# Designing a minibinder for a DUF1080 protein

The target is a DUF1080 domain-containing protein from Acidobacteriota, possibly a single domain of the full protein. Its site consists mostly of loops, with a few residues on strands.

Target sequence: MRVFCHLILALGAAGGALAAQPNPFLGRWNFNLQTPAGQRASWLGIYERGGALEVWYQPTGGNVFQVKQARIEGGRLVLDIQASGPTRPAVVWELEAKGDRLIGVARRGDNTTPLEGKRAPELKRPEPRAWTEPRPLFNGRDLAGWEPAGNPANSHWKAVNGELVNEKLGSNLKSVEKFEDFRLHFEVMLPEHTNSGFYLRGRYEIQLENEPEGKSPPERRMGSIYGRIAPKPAPANRPGQWDVFDVTLVGRTLTVVQNGVVTIDRQEIEGITGGALDADEELPGPFLIQGDHAGGVRFRNITVSVPKK

Starting binder sequence: MSIQFDDQLKALSSPKDKVILSEEYIDDLEYKVDELNEEEKSGYPEAKKAAAKAAIAAATALQNAYKEELKQ

Predicted complex (target, then binder):
């Protein structure tokens, strides 16, 4: 159970009881990080459990994990993001809370870089009363409506006989159009030992994989929101067969139907996943299909409906 | 090393920027290794882990070369 607001009541003090100030660090925080290669995204979830600070960190790639050493010193939040290694210094984040912003630095040995986080939006929206008719996002003939994420020369996506195909490790592919709330249908075929992903708003990865010997936690397997939401029941790996996904996202509330089975039922996505294009959760975002992993992947029948106005 | 990393590296002219980019790539690979440590310790996960560690070693060597260039 998470506790997001903490008031310490001082009882019995002469001159009146003072309510403890809320911990200004509590909550979810989005970070856009500027790099020489462009913008990357990160996230902090800051909670208090059993009177202790519990901090979760989403690095720019990979899985979200709990920060092992997190403390408040002199009004600053200090996070041991990464331990030192044989050739690399430790990484420490030092942050102050200023309203809806976290301001500070990432320290790597003697080097510092500025950090600014913003409080993540709640994204609570009512269910739409009606949806538009499903329309194709992939026309089956070419890549109209889609573009490489990154260098086009490294994209190997192509349209082949009604299928969107990537046979060679290269650039990711993203939709030109951006979406907020939607119903998405897609079908995917993964050979054995294949890894891909389908990002919702470019920020929340549906994991797509056929790694039969994998012992990863369920939240990192086929049909999960990577590192955040495990499908229940867990889908079977079906190499060489088409898996059918029907995905509804309204605000942060997600439903996934895989092969006619509800595997994620109206669950809240806590935050961005690794590889997110940006941390601007309040804005529309594209669909993005991962193409930077080995193995072939094929998609077909990608359609979308959006709320009627 | 990834083709995307190689292309991004070649597009930069500053050794300082190349050091920063290499650091980020190594961070991503080390997070990948941490993920793989939670998987079954045989077969496919071990091969993927070995590949990631080799990429880390190669990227570290490049980063060190760029750091030496900065001293010039």
């Amino acid at each position: 159970m998470r506790v997001f607001c903490h008031l310490i009541l001082a009882l019995g003090a002469a001159g009146g009881a003072l309510a403890a100030q809320p911990n200004p660090f509590l909550g979810r925080w989005n970070f856009n990080l500027q790099t020489p290669a462009g913008q990357r995204a990160s996230w902090l979830g800051i909670y208090e459990r059993g009177g202790a600070l519990e901090v979760w960190y989403q690095p720019t790639g990979g899985n979200v994990f709990q920060v092992k050493q997190a403390r408040i010193e002199g009004g600053r939040l200090v996070l041991d993001i990464q331990a030192s290694g044989p050739t690399r210094p430790a990484v420490v984040w030092e942050l102050e809370a200023k309203g809806d912003r976290l301001i500070g630095v990432a320290r790597r040995g003697d080097n510092t870089t500025p950090l600014e986080g913003k409080r993540a939006p709640e994204l609570k929206r009512p269910e739409p009363r009606a949806w538009t008719e499903p329309r194709p996002l992939f026309n089956g003939r070419d890549l109209a409506g889609w573009e490489p994420a990154g260098n086009p020369a490294n994209s190997h996506w192509k349209a082949v006989n009604g299928e969107l195909v990537n046979e060679k490790l290269g650039s990711n592919l993203k939709s030109v159009e951006k979406f907020e709330d939607f119903r998405l249908h897609f079908e995917v075929m993964l050979p054995e030992h294949t890894n891909s992903g389908f990002y919702l708003r470019g920020r929340y990865e549906i994991q797509l994989e056929n790694e039969p010997e994998g012992k990863s936690p369920p939240e990192r397997r086929m049909g999960s929101i990577y590192g955040r939401i495990a499908p229940k029941p867990a889908p079977a790996n079906r190499p060489g067969q088409w898996d059918v996904f029907d995905v509804t996202l309204v605000g942060r509330t997600l439903t996934v139907v895989q092969n006619g089975v509800v595997t994620i039922d109206r669950q809240e996505i806590e935050g961005i996943t690794g590889g997110a294009l940006d941390a601007d959760e309040e804005l529309p975002g594209p669909f993005l299909i991962q193409g930077d992993h080995a193995g072939g992947v094929r998609f077909r029948n990608i359609t979308v409906s959006v709320p009627k106005k | 090393m990834s083709i995307q990393f190689d292309d991004q590296l070649k597009a930069l002219s500053s050794p300082k920027d190349k050091v920063i980019l290499s650091e980020e790539y190594i961070d991503d690979l080390e997070y990948k290794v941490d993920e793989l440590n939670e998987e079954e310790k045989s077969g496919y996960p071990e091969a993927k882990k070995a590949a990631a560690k080799a990429a880390i070693a190669a990227a570290t060597a490049l980063q060190n070369a760029y750091k030496e260039e900065l001293k010039q």

The 72-residue binder has three helices. The first meets target Asn151 and Asn154, and the second runs from target Pro36 past Arg88 and Arg108 to Arg220. The following loop and third helix face the target stretch from Glu211 to Ser216.

All structures here are modeled, so every effect on binding is a prediction, not a measurement. Each trial edits the current lead, the best binder so far, and is compared with it.

## The first two helices and adjoining loops

Trial 1 changes aspartate 7 to leucine and isoleucine 26 to valine. Asp7 hydrogen-bonds to target Asn151 and Asn154, while Ile26 rests against target Arg88. The predicted consequence is greatly weakened binding. The variant cannot be placed reliably on the target. Leucine's inability to form side-chain hydrogen bonds may contribute.

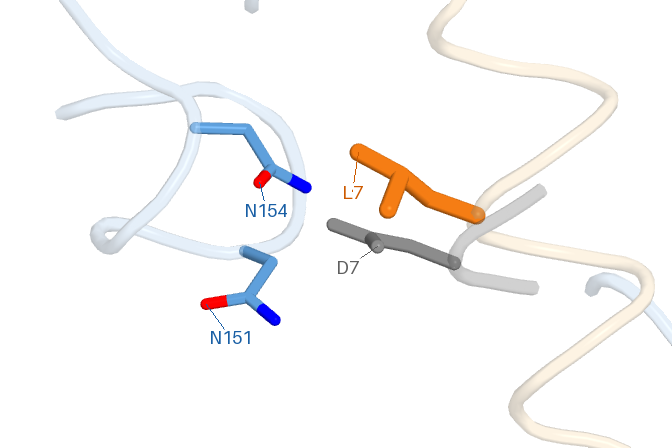
Aspartate 7 to leucine, with the old side chain gray, the new one orange, and target Asn151 and Asn154 blue. The close-ups each come from a single predicted structure, whose polar contacts are dashed; some don't hold up in repeat predictions, and the text doesn't count them.

Trial 2 changes methionine 1 to asparagine and glutamate 39 to arginine. Met1 has no steady partner, and the loop residue Glu39 hydrogen-bonds to target Ser216. This variant is predicted to bind better and becomes the current lead. Asn1 touches target Leu169 and Asp292, while Arg39 keeps the Ser216 bond and adds a salt bridge to target Glu211. Complementing that acid plausibly helps, though neither edit is tested alone.

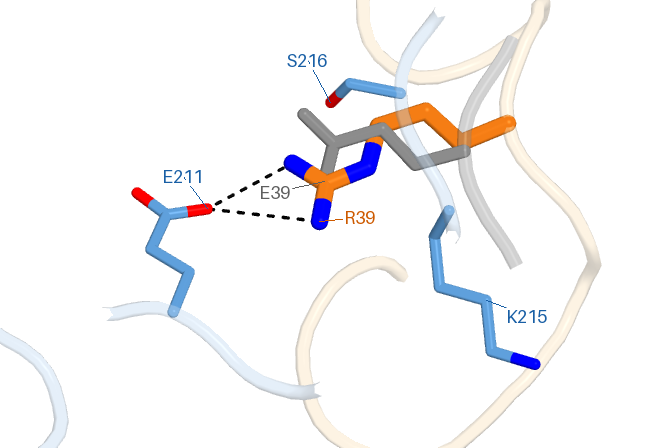
Glutamate 39 to arginine, beside target Glu211, Lys215 and Ser216.

Trial 3 changes glutamate 24 to leucine and glutamate 38 to aspartate, both in the second helix. Glu24 lies against target Thr35, and Glu38 pairs with target Arg220. With these edits, the modeled interaction is reinforced, and both are kept. Leu24 still meets Thr35, while Asp38 retains the salt bridge and nestles against target Pro217 and Arg220. The shorter acid may allow a closer fit.

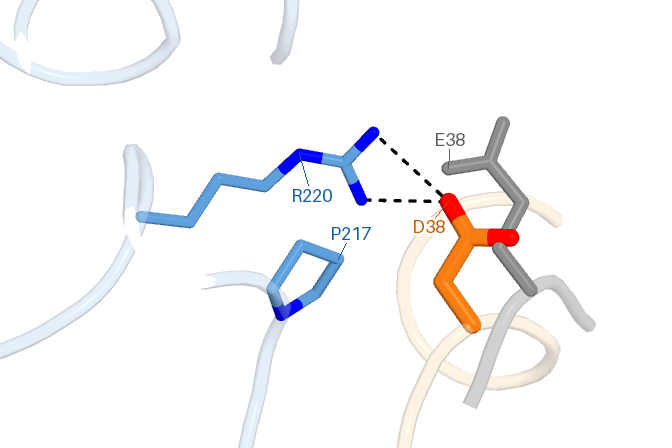
Glutamate 38 to aspartate, beside target Pro217 and Arg220.

## The second and third helices and their connecting loop

Trial 4 changes isoleucine 20 to glutamate and proline 45 to valine. Ile20 touches target Pro36, and Pro45 only grazes target Gly214. The predicted consequence is greatly strengthened binding, making this the current lead. Glu20 stays against Pro36, and Val45 settles onto Gly214. Closer packing or removing a helix proline could help, as could a more polar residue at position 20.

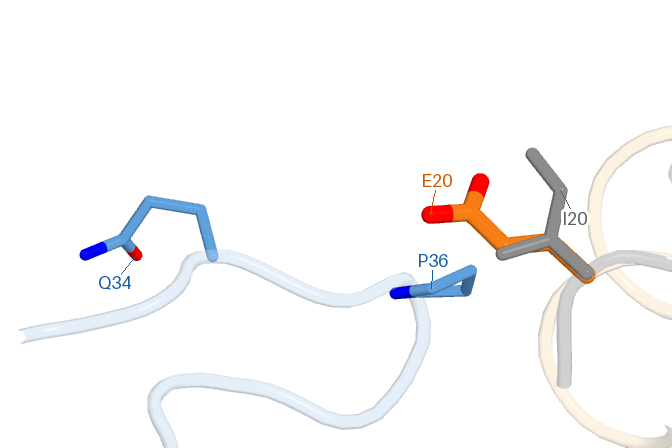
Isoleucine 20 to glutamate, beside target Gln34 and Pro36.

Trial 5 changes glutamate 20 to glutamine and arginine 39 to methionine. Glu20 contacts target Pro36; Arg39 pairs with target Glu211 and hydrogen-bonds to the backbone of target Glu213 and Gly214. This variant is expected to bind worse. Gln20 keeps its contact, but Met39 merely leans on target Lys215 and Ser216, suggesting that arginine's polar bonds matter.

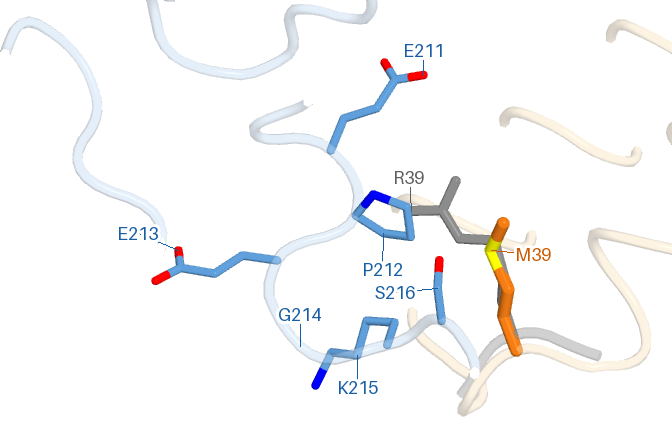
Arginine 39 to methionine, beside target residues Glu211 through Ser216.

Trial 6 changes glutamate 35 to tryptophan and aspartate 38 to serine. Glu35 hydrogen-bonds to target Tyr226 and the backbone of target Asn63, while Asp38 pairs with target Arg220. With these edits, the modeled interaction is severely undermined. The binder shifts, bringing Trp35 against target Asn195, Glu209, Glu211 and Tyr226, and Ser38 into backbone bonds with target Lys215 and Ser216. These contacts apparently cannot replace those of the two acids.

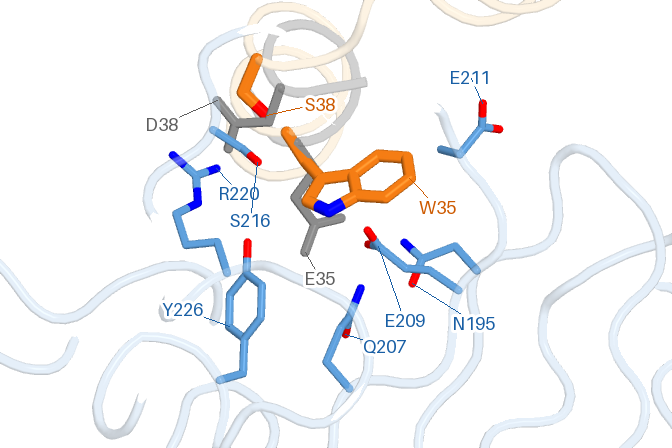
Glutamate 35 to tryptophan and aspartate 38 to serine, with the old binder overlaid on the new pose, near target Glu211, Ser216, Arg220 and Tyr226.

Trial 7 changes leucine 24 to glutamate and glutamate 35 to methionine. Leu24 touches target Thr35, and Glu35 bonds to target Asn63 and Tyr226. The predicted consequence is much weaker binding. Glu24 gains a salt bridge to target Arg40, while Met35 keeps the packing but loses the hydrogen bonds. Since earlier leads carry Glu24, the loss at position 35 seems the likelier cause.

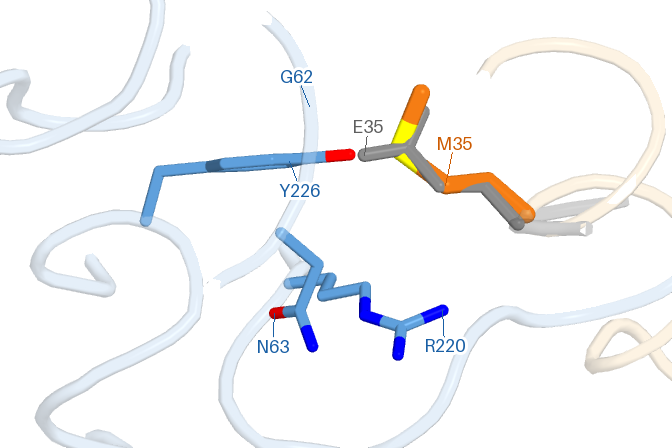
Glutamate 35 to methionine, beside target Gly62, Asn63, Arg220 and Tyr226.

## The target's asparagines, Thr35 and the Glu211 region

Trial 8 changes aspartate 7 to glutamate and serine 42 to tyrosine. Asp7 bonds to target Asn151 and Asn154, while Ser42, in the loop, skims target Glu213 and Gly214. This variant is predicted to bind far worse. Glu7 keeps both partners, and Tyr42 presses against Glu213 and Gly214 as binder Val45 loses its contact there. The bulky ring may crowd out the valine.

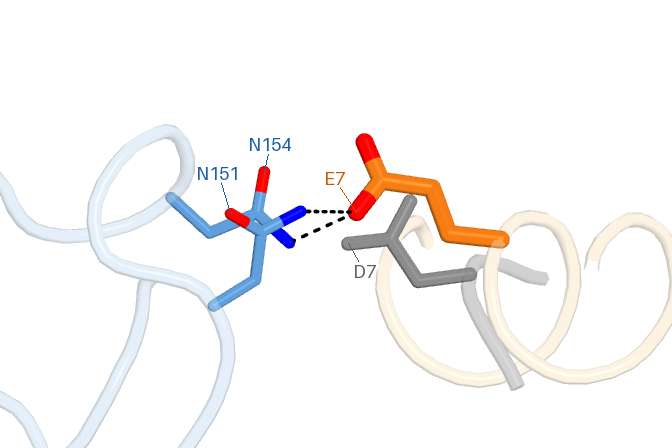
Aspartate 7 to glutamate, beside target Asn151 and Asn154.

Trial 9 changes glutamate 40 to asparagine and tyrosine 44 to arginine. Glu40 shares a backbone hydrogen bond with target Lys215, and Tyr44 rests on target Glu213. With these edits, the modeled interaction is essentially undisturbed, and the current lead stays. Asn40 keeps the backbone bond. Arg44 bonds to target His193 and takes over binder Arg39's salt bridge to target Glu211, apparently an even exchange.

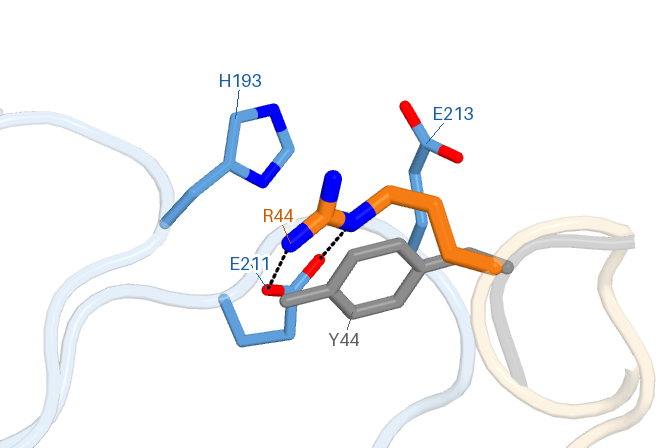
Tyrosine 44 to arginine, beside target His193, Glu211 and Glu213.

Trial 10 changes isoleucine 3 to valine and leucine 24 to glycine. Ile3 contacts target Asn154 and Leu169, and Leu24 contacts target Thr35. The predicted consequence is roughly preserved binding, and neither edit is kept. Val3 only brushes Asn154, and Gly24 scarcely reaches target Arg40, so the lost packing seems to contribute little.

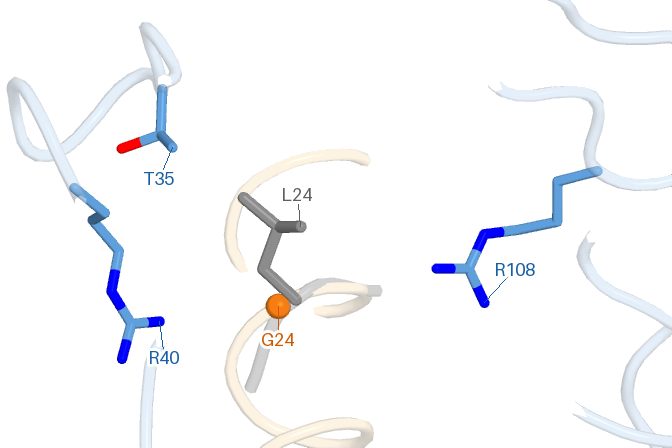
Leucine 24 to glycine, beside target Thr35, Arg40 and Arg108.

Trial 11 changes aspartate 7 to lysine and arginine 39 to methionine. Asp7 engages target Asn151 and Asn154, and Arg39 holds target Glu211 and the nearby backbone. This variant is expected to bind worse. Lys7 retains only Asn154, and Met39 again forfeits arginine's polar bonds. The resemblance to trial 5 points toward position 39 without isolating it.

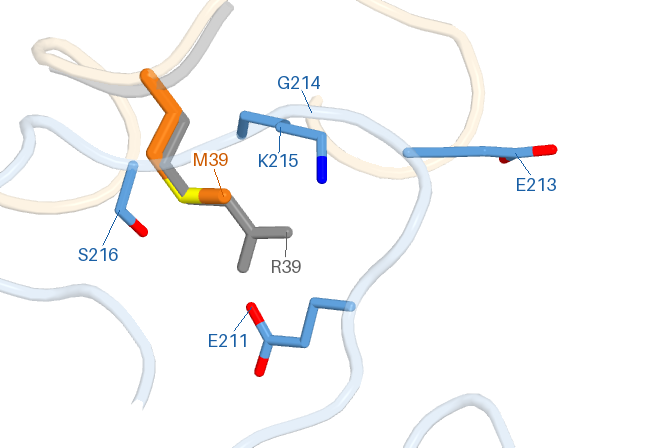
Arginine 39 to methionine, beside target Glu211 and Glu213 through Ser216.

## The target loops around Lys215 and Pro36

Trial 12 changes glutamate 40 to aspartate and tyrosine 44 to arginine. Glu40 lies along target Gly214 and Lys215, and Tyr44 against target Glu213. With these edits, the modeled interaction is about as strong, and the current lead stays. Asp40 preserves the backbone bond to Lys215, and Arg44 again replaces binder Arg39 at target Glu211, suggesting that either arginine can serve.

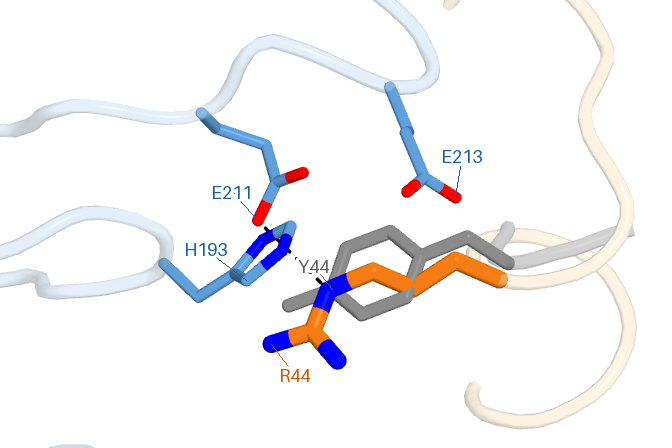
Tyrosine 44 to arginine, near target His193, Glu211 and Glu213.

Trial 13 changes arginine 39 to histidine and glutamate 40 to leucine. Arg39 pairs with target Glu211, and Glu40 bonds to the backbone of target Lys215. The predicted consequence is weakened binding. Leu40 keeps the backbone bond, while His39 lies along target Lys215 through Pro217 without a salt bridge. Shorter and mostly neutral, histidine is probably a poor substitute for arginine.

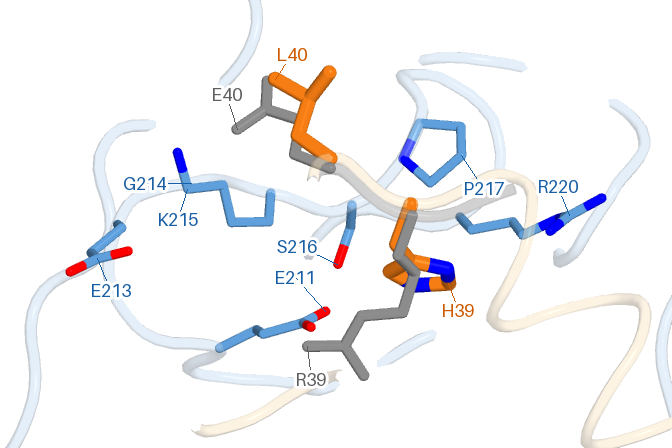
Arginine 39 to histidine and glutamate 40 to leucine, beside target Glu211, Lys215, Ser216 and Pro217.

Trial 14 changes glutamate 40 to tyrosine and valine 45 to arginine. Both old residues touch target Gly214, and Glu40 also bonds to target Lys215. This variant is predicted to bind far worse. Tyr40 loses the backbone bond, and Arg45 leaves Gly214 for target Glu211 and Ser216. The larger side chains probably spoil the close fit, despite the added salt bridge.

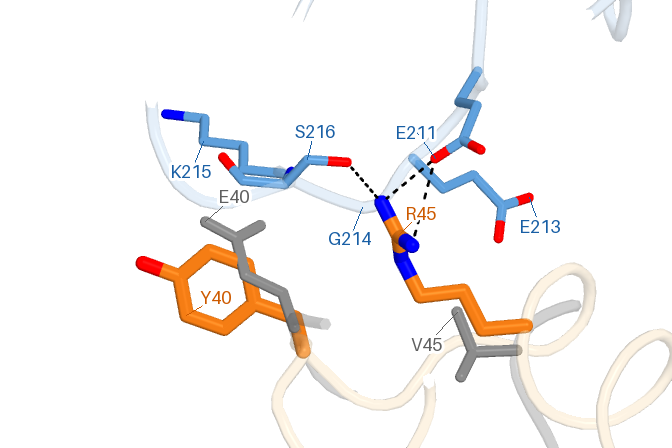
Glutamate 40 to tyrosine and valine 45 to arginine, beside target Glu211, Gly214, Lys215 and Ser216.

Trial 15 changes glutamate 20 to aspartate and leucine 24 to arginine. The old residues rest on target Pro36 and Thr35, respectively. With these edits, the modeled interaction is severely undermined. No dependable arrangement emerges, so contacts cannot explain the result. Repulsion between binder Arg24 and target Arg40 and Arg108 is one possibility.

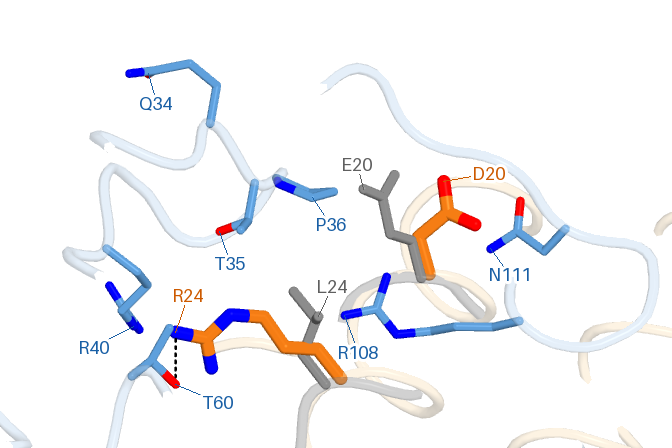
Leucine 24 to arginine and glutamate 20 to aspartate, near target Thr35, Pro36, Arg40 and Arg108.

## The whole interface

The best design comes from trial 4 and is predicted to bind far better than the starting binder. It carries Asn1, Glu20, Leu24, Asp38, Arg39 and Val45.

Final binder sequence: NSIQFDDQLKALSSPKDKVELSELYIDDLEYKVDELNDREKSGYVEAKKAAAKAAIAAATALQNAYKEELKQ

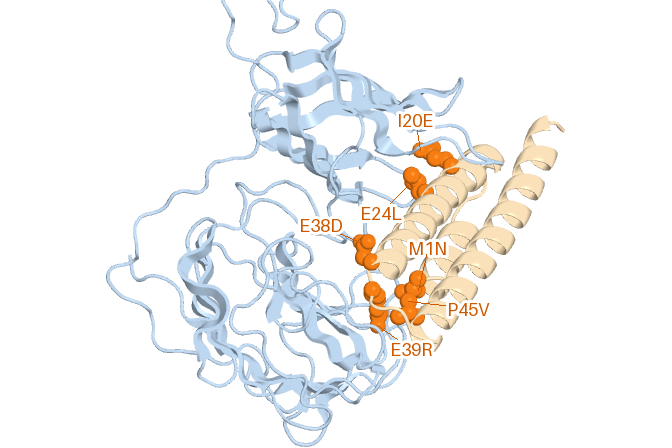
The final complex, with the target pale blue, the binder pale orange, and side chains that differ from the start as orange spheres.

The predictions favor an acidic second helix facing the target's arginines. Binder Glu23, Asp27 and Glu30 engage the target's Arg88 and Arg108 patch, and binder Asp28 pairs with target Arg40. Binder Tyr31 adds packing against target Pro59 and Phe65. No trial tests these positions. Among those edited, the favored designs have a hydrogen-bonding glutamate at 35, an acid at 38 for target Arg220, and aspartate at 7 for the target's asparagines.

Near target Glu211, the predictions favor an arginine at binder position 39, an intact backbone bond from position 40, and a compact valine at 45 against target Gly214. Binder positions 3 and 24 tolerate smaller residues. The models disfavor hydrophobic replacements at 7, 35 and 39, bulky residues at 42 and 45, and possibly tyrosine at 40 or positive charge at 24. Because every trial pairs two edits, each of these preferences remains an inference.